# Side-chain edits in a minibinder against poly [ADP-ribose] polymerase

The target is poly [ADP-ribose] polymerase from Percomorphaceae.

Target sequence: VKGTDFSSYQKPNSERYVMYHGTTRKNAQSIMASGFRQSAGGMLGRGVYLSRDLQKASRYPLNYPDWDKVVLKVVVNVGEVVVINYQHHPLQKTWHDAGYDTAWVPPNCGMVRSGLEENCVWDPNRIQIIKAIEPQPVPHGYGAYGYK

Starting binder sequence: GFSAAFLLILRLLLEAPSDRAFDRVWDLSNTSTFTPDEKAALISVFLDNFERSRARKAARRAQGLPPDDDQ

Co-folded model of the target and the binder:
Amino acid sequence: VKGTDFSSYQKPNSERYVMYHGTTRKNAQSIMASGFRQSAGGMLGRGVYLSRDLQKASRYPLNYPDWDKVVLKVVVNVGEVVVINYQHHPLQKTWHDAGYDTAWVPPNCGMVRSGLEENCVWDPNRIQIIKAIEPQPVPHGYGAYGYK
Amino acid sequence: GFSAAFLLILRLLLEAPSDRAFDRVWDLSNTSTFTPDEKAALISVFLDNFERSRARKAARRAQGLPPDDDQ
């Protein structure tokens, strides 16, 4: 499976990618009606946080019951992508000012404990919502309680 | 009010729900002019269908059947 092959985590380039956003039913309704909004902040600063990893997206939001979770499947035109692969990277929160449209944290790069891949997309207009889907089942031992 | 064309679309989704039908109607909503009220109604139908599917799977778990996509 591509999840066990490092090539499945190649840097996104100026193409379209399927990504996922885990959220609540209430937030999903709002996002589907009005589109995504930039987060005010986060590890990569302002933008919309998305993952190419459905299992990761299925964990979010943390501290919510599984019955309230919804995953939005989207297609993203990622534009110019910069790799942010360590904490305190000079562009970690200024990548958009430097001309990039998407910041990408590769899997297992040592930046986050989880080792999970993440994308921060500056312009919500790059994101096309495809559908709401059920979160992927969390294998025993991977449950939300295991990484709260 | 809802237009007659919109109401026929909703009836199609409610009477014969399928992934293909929902996908096609959602694509139409992104390339066509629905009023905000029509879009909100459509989204409610999408999420209600999603919740019915989830409720069915929860009932299976309560009966001792394995959950296979609700974790």
């Amino acid at each position: 499976v591509k999840g066990t092959d490092f090539s499945s985590y190649q840097k996104p380039n100026s193409e379209r990618y399927v990504m996922y956003h885990g959220t609540t039913r209430k937030n999903a309704q709002s996002i589907m009606a009005s589109g995504f909004r930039q987060s005010a902040g986060g590890m990569l600063g302002r933008g919309v946080y998305l993952s190419r990893d459905l299992q990761k997206a299925s964990r979010y939001p943390l501290n919510y019951p599984d019955w309230d979770k919804v995953v939005l499947k989207v297609v993203v035109n990622v534009g110019e992508v910069v790799v942010i692969n360590y904490q305190h990277h000079p562009l970690q929160k200024t990548w958009h000012d430097a001309g990039y449209d998407t910041a990408w944290v590769p899997p297992n790069c040592g930046m986050v404990r989880s080792g999970l891949e993440e994308n921060c997309v500056w312009d919500p207009n790059r994101i096309q919502i495809i559908k709401a889907i059920e979160p992927q089942p969390v294998p025993h031992g991977y449950g939300a309680y295991g990484y709260k | 009010g809802f237009s007659a064309a919109f109401l026929l679309i909703l009836r199609l989704l409610l009477e014969a729900p399928s992934d293909r039908a929902f996908d096609r109607v959602w694509d139409l909503s992104n390339t066509s002019t629905f009023t905000p009220d029509e879009k909100a109604a459509l989204i409610s139908v999408f999420l209600d269908n999603f919740e019915r599917s989830r409720a069915r799977k929860a009932a299976r778990r309560a009966q001792g059947l394995p959950p296979d996509d609700d974790q």

All structures and effects on binding described here are inferred by computation, and none has been measured.

The first variant carries I43V, in the binder's third helix, and is predicted to improve binding greatly. Valine touches the same target residues as isoleucine, Q29, M32 and A33, with one carbon fewer. Nearby, binder K39 gains contact with target A33, and binder S44 forms a hydrogen bond to target Q29. The smaller side chain may let the helix settle closer to the target. This variant becomes the parent, the design on which further edits are made and against which they are judged.

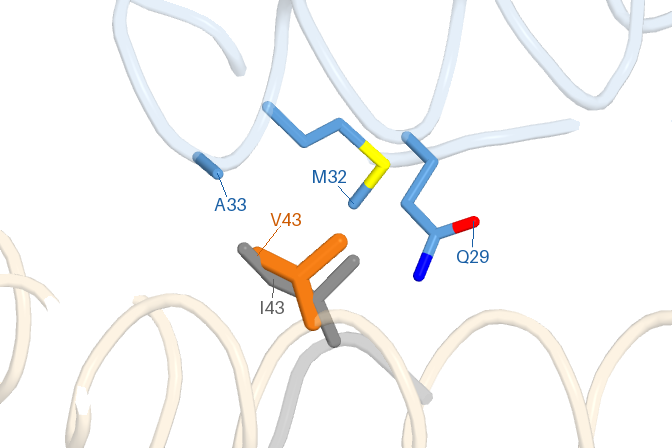
I43V beside target Q29, M32 and A33, with the old side chain in gray, the new one in orange and the target's residues in blue. These views use one predicted model apiece and draw its polar contacts as dashes; the description keeps to bonds found in a majority of the models.

N30L, in the second helix, is predicted to improve binding. Asparagine only grazes target Q128 and I129, whereas leucine rests against target I130, a nonpolar pairing that plausibly accounts for the gain. The surroundings adjust as well: binder W26 trades its contacts with target I129 for contact with K131, binder F46 meets target M32, and the salt bridge to target K131 passes from binder D23 to D27. The edit is carried forward.

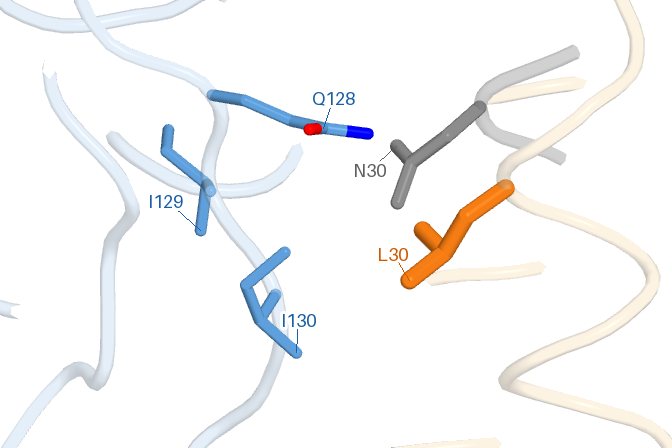
N30L with target Q128, I129 and I130, the old binder superimposed on the new pose.

Together, L47M and E51D in the third helix are predicted to improve binding. Leucine lies against target Q29 and M32, while the flexible methionine keeps Q29 and reaches R25 and A132 instead of M32. Aspartate preserves the salt bridge that glutamate makes with target R25, and binder R54 no longer sits close to that arginine's positive charge. Better packing and less repulsion could both contribute, so neither edit can be credited alone. Both pass into the parent.

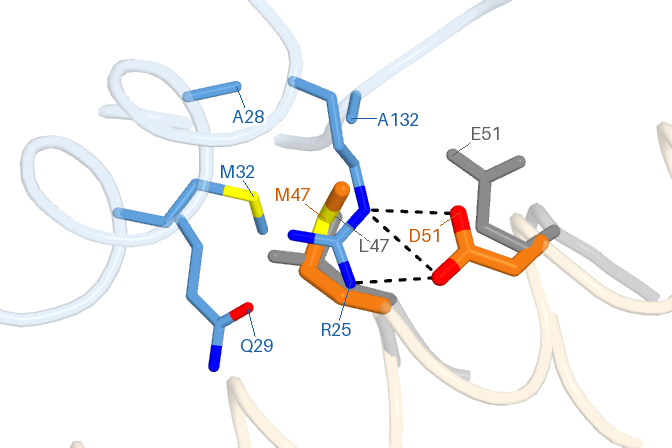
L47M and E51D with target R25, A28, Q29, M32 and A132.

K57Y, further along the third helix, leaves predicted binding about the same. Lysine forms a salt bridge with target E134, and tyrosine finds no lasting contact with the target. Binder R54, however, changes from simply touching that glutamate to forming a salt bridge with it, which may make up for the loss. The parent keeps K57.

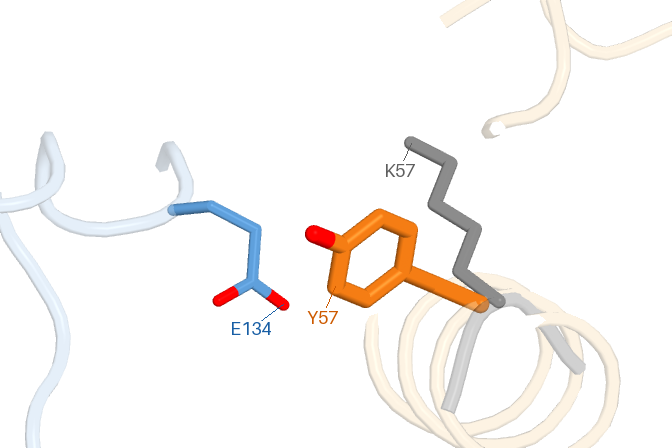
K57Y with target E134.

The pair F46M and R54K, both in the third helix, is predicted to impair binding. The phenylalanine ring spans target M32, K131 and A132, of which methionine retains only M32. Arginine donates hydrogen bonds to the target backbone at W67 and K69, while lysine keeps the bond to W67 alone, and binder K57 also loses its salt bridge to target E134. Lysine preserves the charge but lacks the broad guanidinium group that suits bridging backbone carbonyls. Either edit could be responsible, and neither is kept.

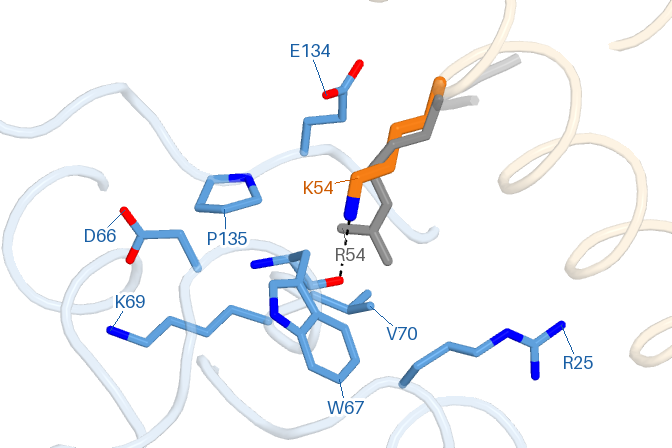
R54K with the surrounding target residues, including W67, K69 and E134.

Combining M47D and R54Y in the same helix is predicted to impair binding severely. The variant cannot be placed reliably on the target, so its contacts are unknown. Aspartate puts a short, charged group where methionine lies against target R25, Q29 and A132, and tyrosine is unlikely to reproduce arginine's hydrogen bonds to the target backbone. Both are plausible costs, and the parent stands.

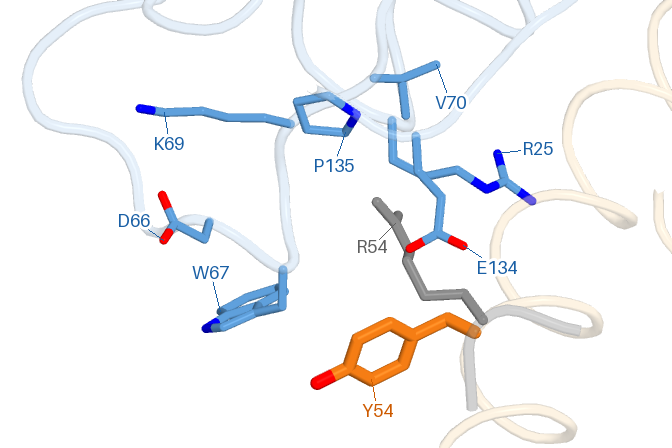
R54Y near target W67, K69 and E134, with the variant superimposed on the parent's pose.

With S32V in a loop and M47F in the third helix, predicted binding is essentially unchanged. Neither serine nor valine at binder position 32 engages the target steadily. Phenylalanine keeps methionine's contacts with target R25, Q29 and A132 and adds A28 and M32. The site appears to have room for a ring, although the wider contact brings no evident benefit. These edits are not carried forward.

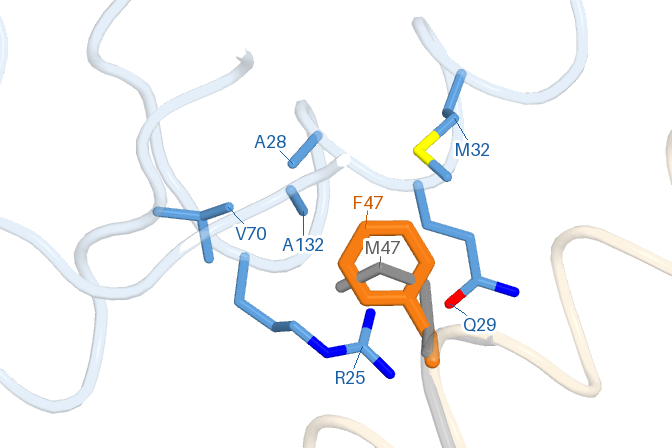
M47F among target R25, A28, Q29, M32, V70 and A132.

The variant with D27L in the second helix and K57R in the third is predicted to bind about as well as the parent. Leucine gives up aspartate's salt bridge to target K131 and merely brushes target I130, but binder D23 takes over the bridge. Arginine pairs with target E134 just as lysine does. Both target charges therefore still have partners, which probably explains the even result. The parent is retained.

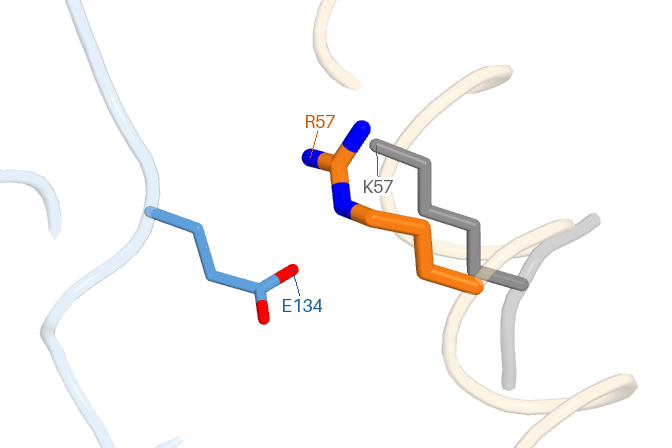
K57R with target E134.

D23E, in the second helix, has no appreciable effect on predicted binding. Aspartate scarcely reaches target K131, whereas the longer glutamate forms a salt bridge with it. Binder D27 loses its own bridge to that lysine, so the edit seems to exchange one partner for another without adding anything. It is set aside.

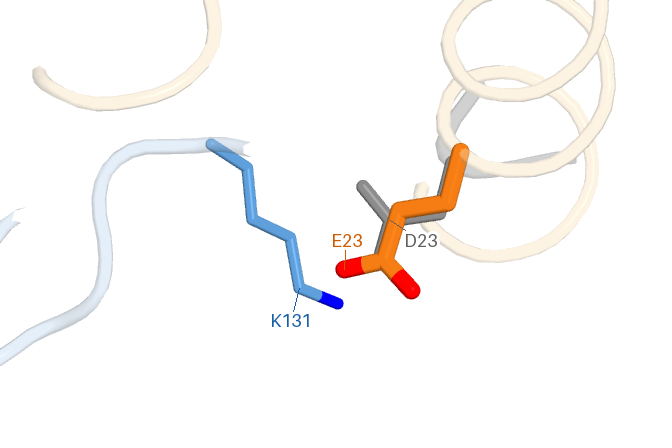
D23E with target K131.

F2L, in the loop at the binder's N terminus, and F46H, in the third helix, together leave predicted binding much as it was. Binder position 2 has no stable contact with the target before or after. Histidine maintains the ring's contacts with target M32 and K131 and replaces packing against A132 with a hydrogen bond to its backbone, while binder D23 gains a salt bridge to target K131. A smaller, more polar ring thus appears acceptable here, but the parent keeps both phenylalanines.

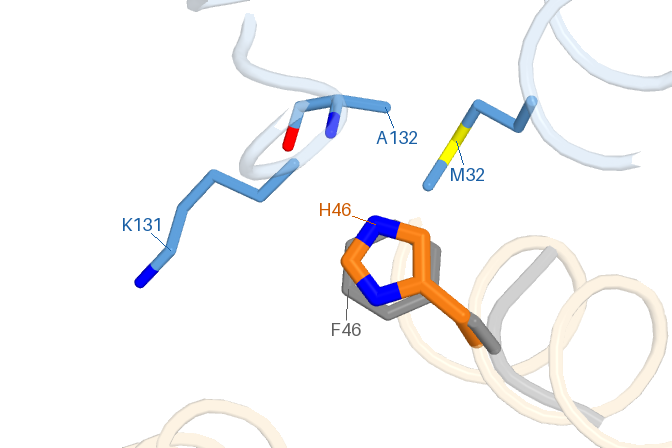
F46H with target M32, K131 and A132.

Introducing L30Y in the second helix with M47W in the third is predicted to impair binding greatly. Tyrosine leaves leucine's partner, target I130, to lie against Q128 and hydrogen-bond to the backbone of I129. Tryptophan adds target A28, M32 and V70 to the residues that methionine touches. Elsewhere the interface suffers: binder V43 loses target Q29, and binder F50 and K57 both lose target E134. One or both large rings may push the third helix out of its seat, gaining local contact at the expense of the overall fit. Neither edit is adopted.

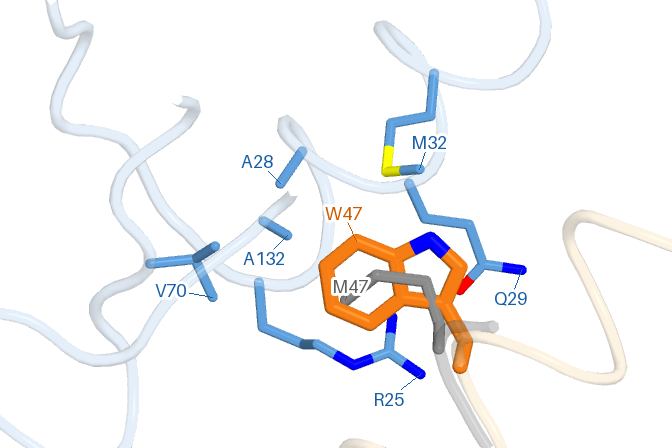
M47W among target R25, A28, Q29, M32, V70 and A132.

V43M and R54M, both in the third helix, are predicted to impair binding sharply. No dependable model of the complex emerges, so any explanation rests on the parent's contacts. Methionine may be too long for valine's place against target Q29, M32 and A33. At binder position 54 it cannot donate arginine's hydrogen bonds to the backbone of target W67 and K69. The two effects cannot be separated, and the variant is dropped.

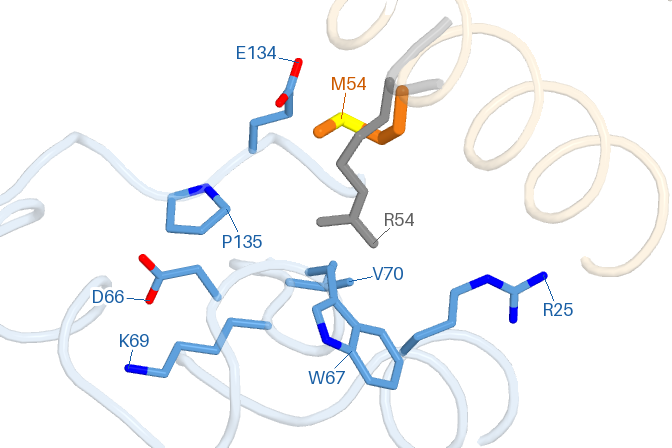
R54M near target W67, K69 and E134, with the variant overlaid on the parent's pose.

A variant bearing L30N in the second helix and R54N in the third is predicted to impair binding by a large margin. Binder N30 hydrogen-bonds to the backbone of target I129 but gives up leucine's contact with I130. Around it, binder W26 returns to target I129, the bridge to target K131 moves back to binder D23, and binder F46 loses target K131 and A132. The short N54 of the binder still touches target E134 but makes neither of arginine's backbone hydrogen bonds. Since N30L is favorable alone, its reversal probably explains part of the loss, and the missing bonds may add to it. The parent is unchanged.

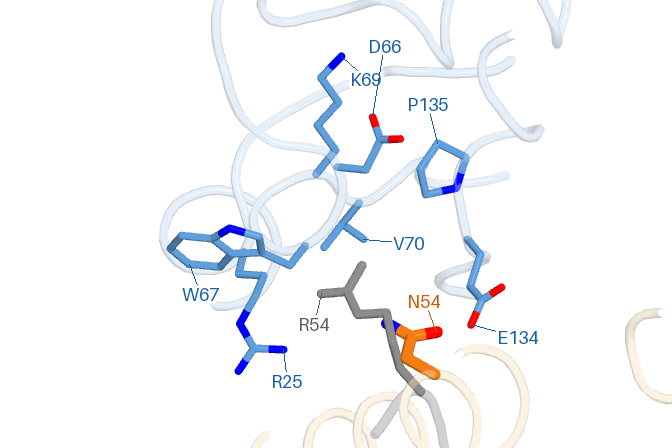
R54N with nearby target residues, including W67, K69 and E134.

In the third helix, A40Y with F46W is predicted to impair binding strongly. Tyrosine makes fuller contact with target A33 than alanine does. Tryptophan, although larger than phenylalanine, holds only target A132 and loses M32 and K131. Its fused rings may fit this site poorly, though the added bulk at binder position 40 could also be at fault. Both edits are discarded.

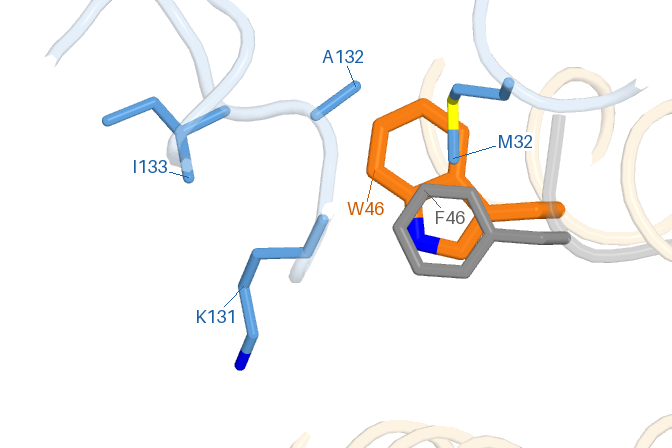
F46W with target M32, K131, A132 and I133.

F46Y alone makes little difference to predicted binding. Tyrosine preserves phenylalanine's contacts with target M32, K131 and A132 and adds a hydrogen bond to the backbone of A132. Binder M47 gains contact with target M32, while binder D27 loses its bridge to target K131. The new hydrogen bond may do no more than repay the cost of taking a hydroxyl group out of water. Phenylalanine stays in the parent.

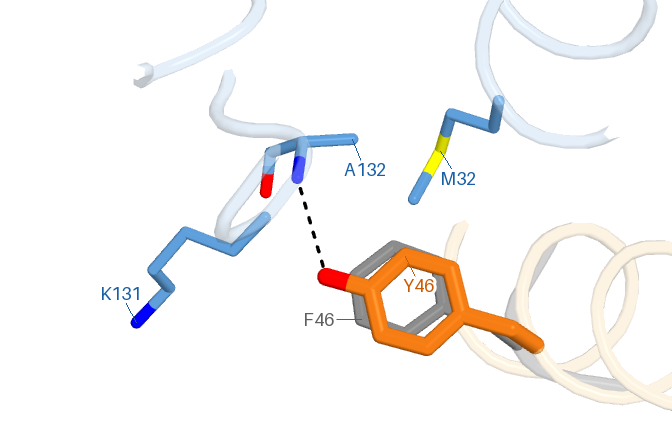
F46Y with target M32, K131 and A132.

The single edit F50N, in the third helix, is predicted to impair binding severely. In the parent, the ring lies across target V70, A132, I133 and E134, and with asparagine the binder has no trustworthy placement on the target. A small polar amide presumably cannot cover this largely nonpolar patch. Because nothing else is edited, the loss can be assigned to this position, and the parent keeps F50.

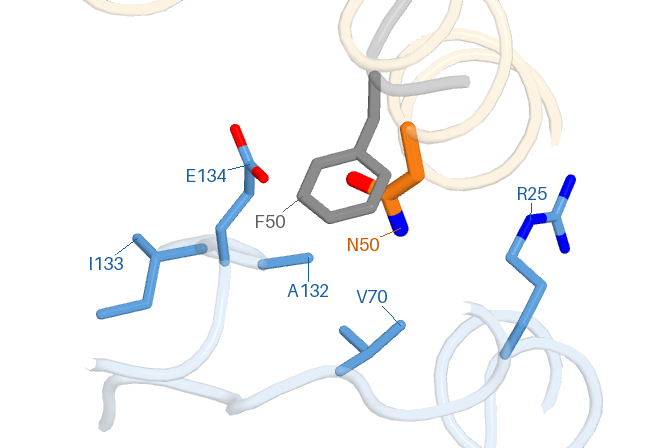
F50N near target V70, A132, I133 and E134, with the variant superimposed on the parent's pose.

For S29A, in the second helix, the predicted effect on binding is negligible. Neither side chain makes sustained contact with the target. The salt bridge between binder D27 and target K131 disappears without apparent cost, suggesting that it contributes little. The edit is not kept.

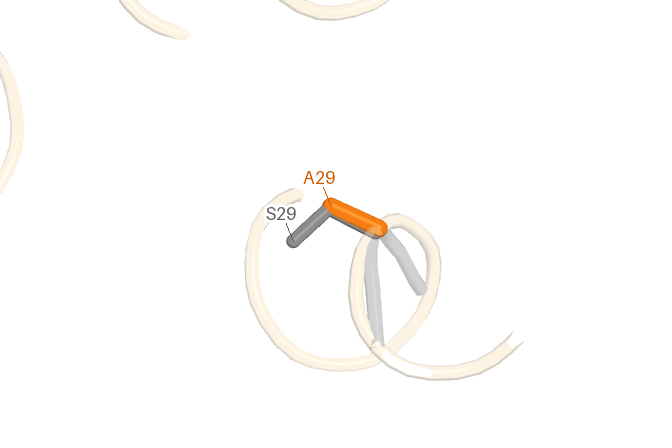
S29A, with no target residue near enough to be drawn.

K39R and R52S, both in the third helix, leave predicted binding level with the parent's. Arginine touches target A33 as lysine does, probably because either long side chain can lean against a methyl group. Binder position 52 has no regular partner on the target as arginine or as serine. Neither edit is carried forward.

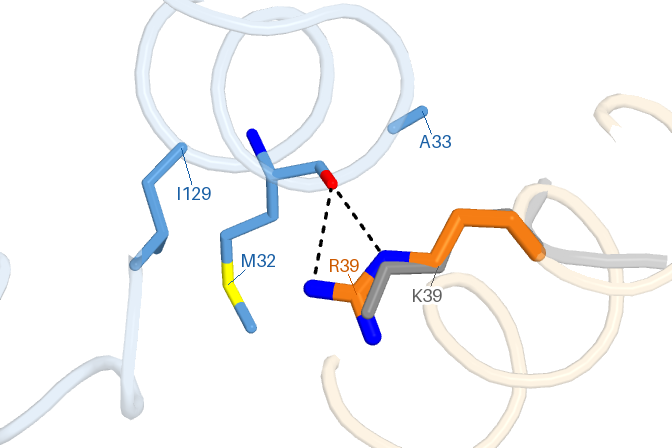
K39R with target M32, A33 and I129.

The best design overall carries I43V, N30L, L47M and E51D, which together are predicted to improve binding greatly over the starting design. Its interface is modelled with confidence.

Final binder sequence: GFSAAFLLILRLLLEAPSDRAFDRVWDLSLTSTFTPDEKAALVSVFMDNFDRSRARKAARRAQGLPPDDDQ

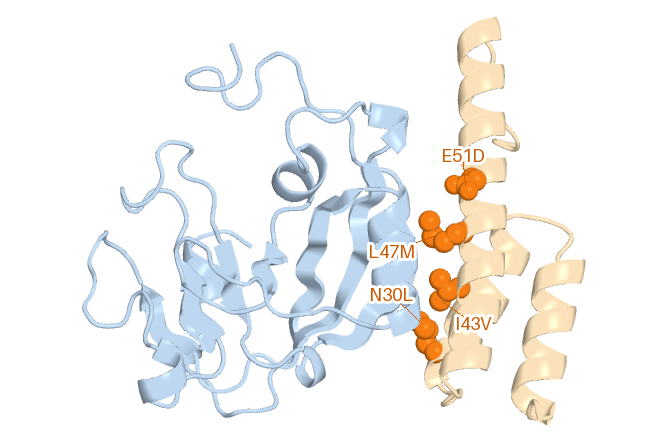
The whole final complex, with the target in pale blue, the binder in pale orange and the side chains that differ from the start as orange spheres.

The predictions favor a binder whose second and third helices cover the target's helix around Q29 to A33, and its strand around I130 to I133, with nonpolar side chains of well-matched size. The clearest evidence, from single edits, supports a compact valine at binder position 43, leucine at 30 and phenylalanine at 50. Binder position 46 accepts a single aromatic ring, whether phenylalanine, tyrosine or histidine, and position 47 accepts methionine or phenylalanine. Binder W26 contacts both the helix and the strand, although no variant tests it.

Among the binder's polar residues, arginine is favored at 54, where it bonds to the backbone of target W67 and K69. Every variant that replaces it fares worse, though each also carries a second edit. An acidic residue at binder position 51 pairs with target R25, while the salt bridges to target K131 and E134 can change partners with little predicted effect. The predictions argue against a small polar residue at binder position 50. With less certainty, because the edits come in pairs, they also disfavor tryptophan at 46 or 47, tyrosine at 30 or 40, methionine at 43 or 46, and aspartate at 47.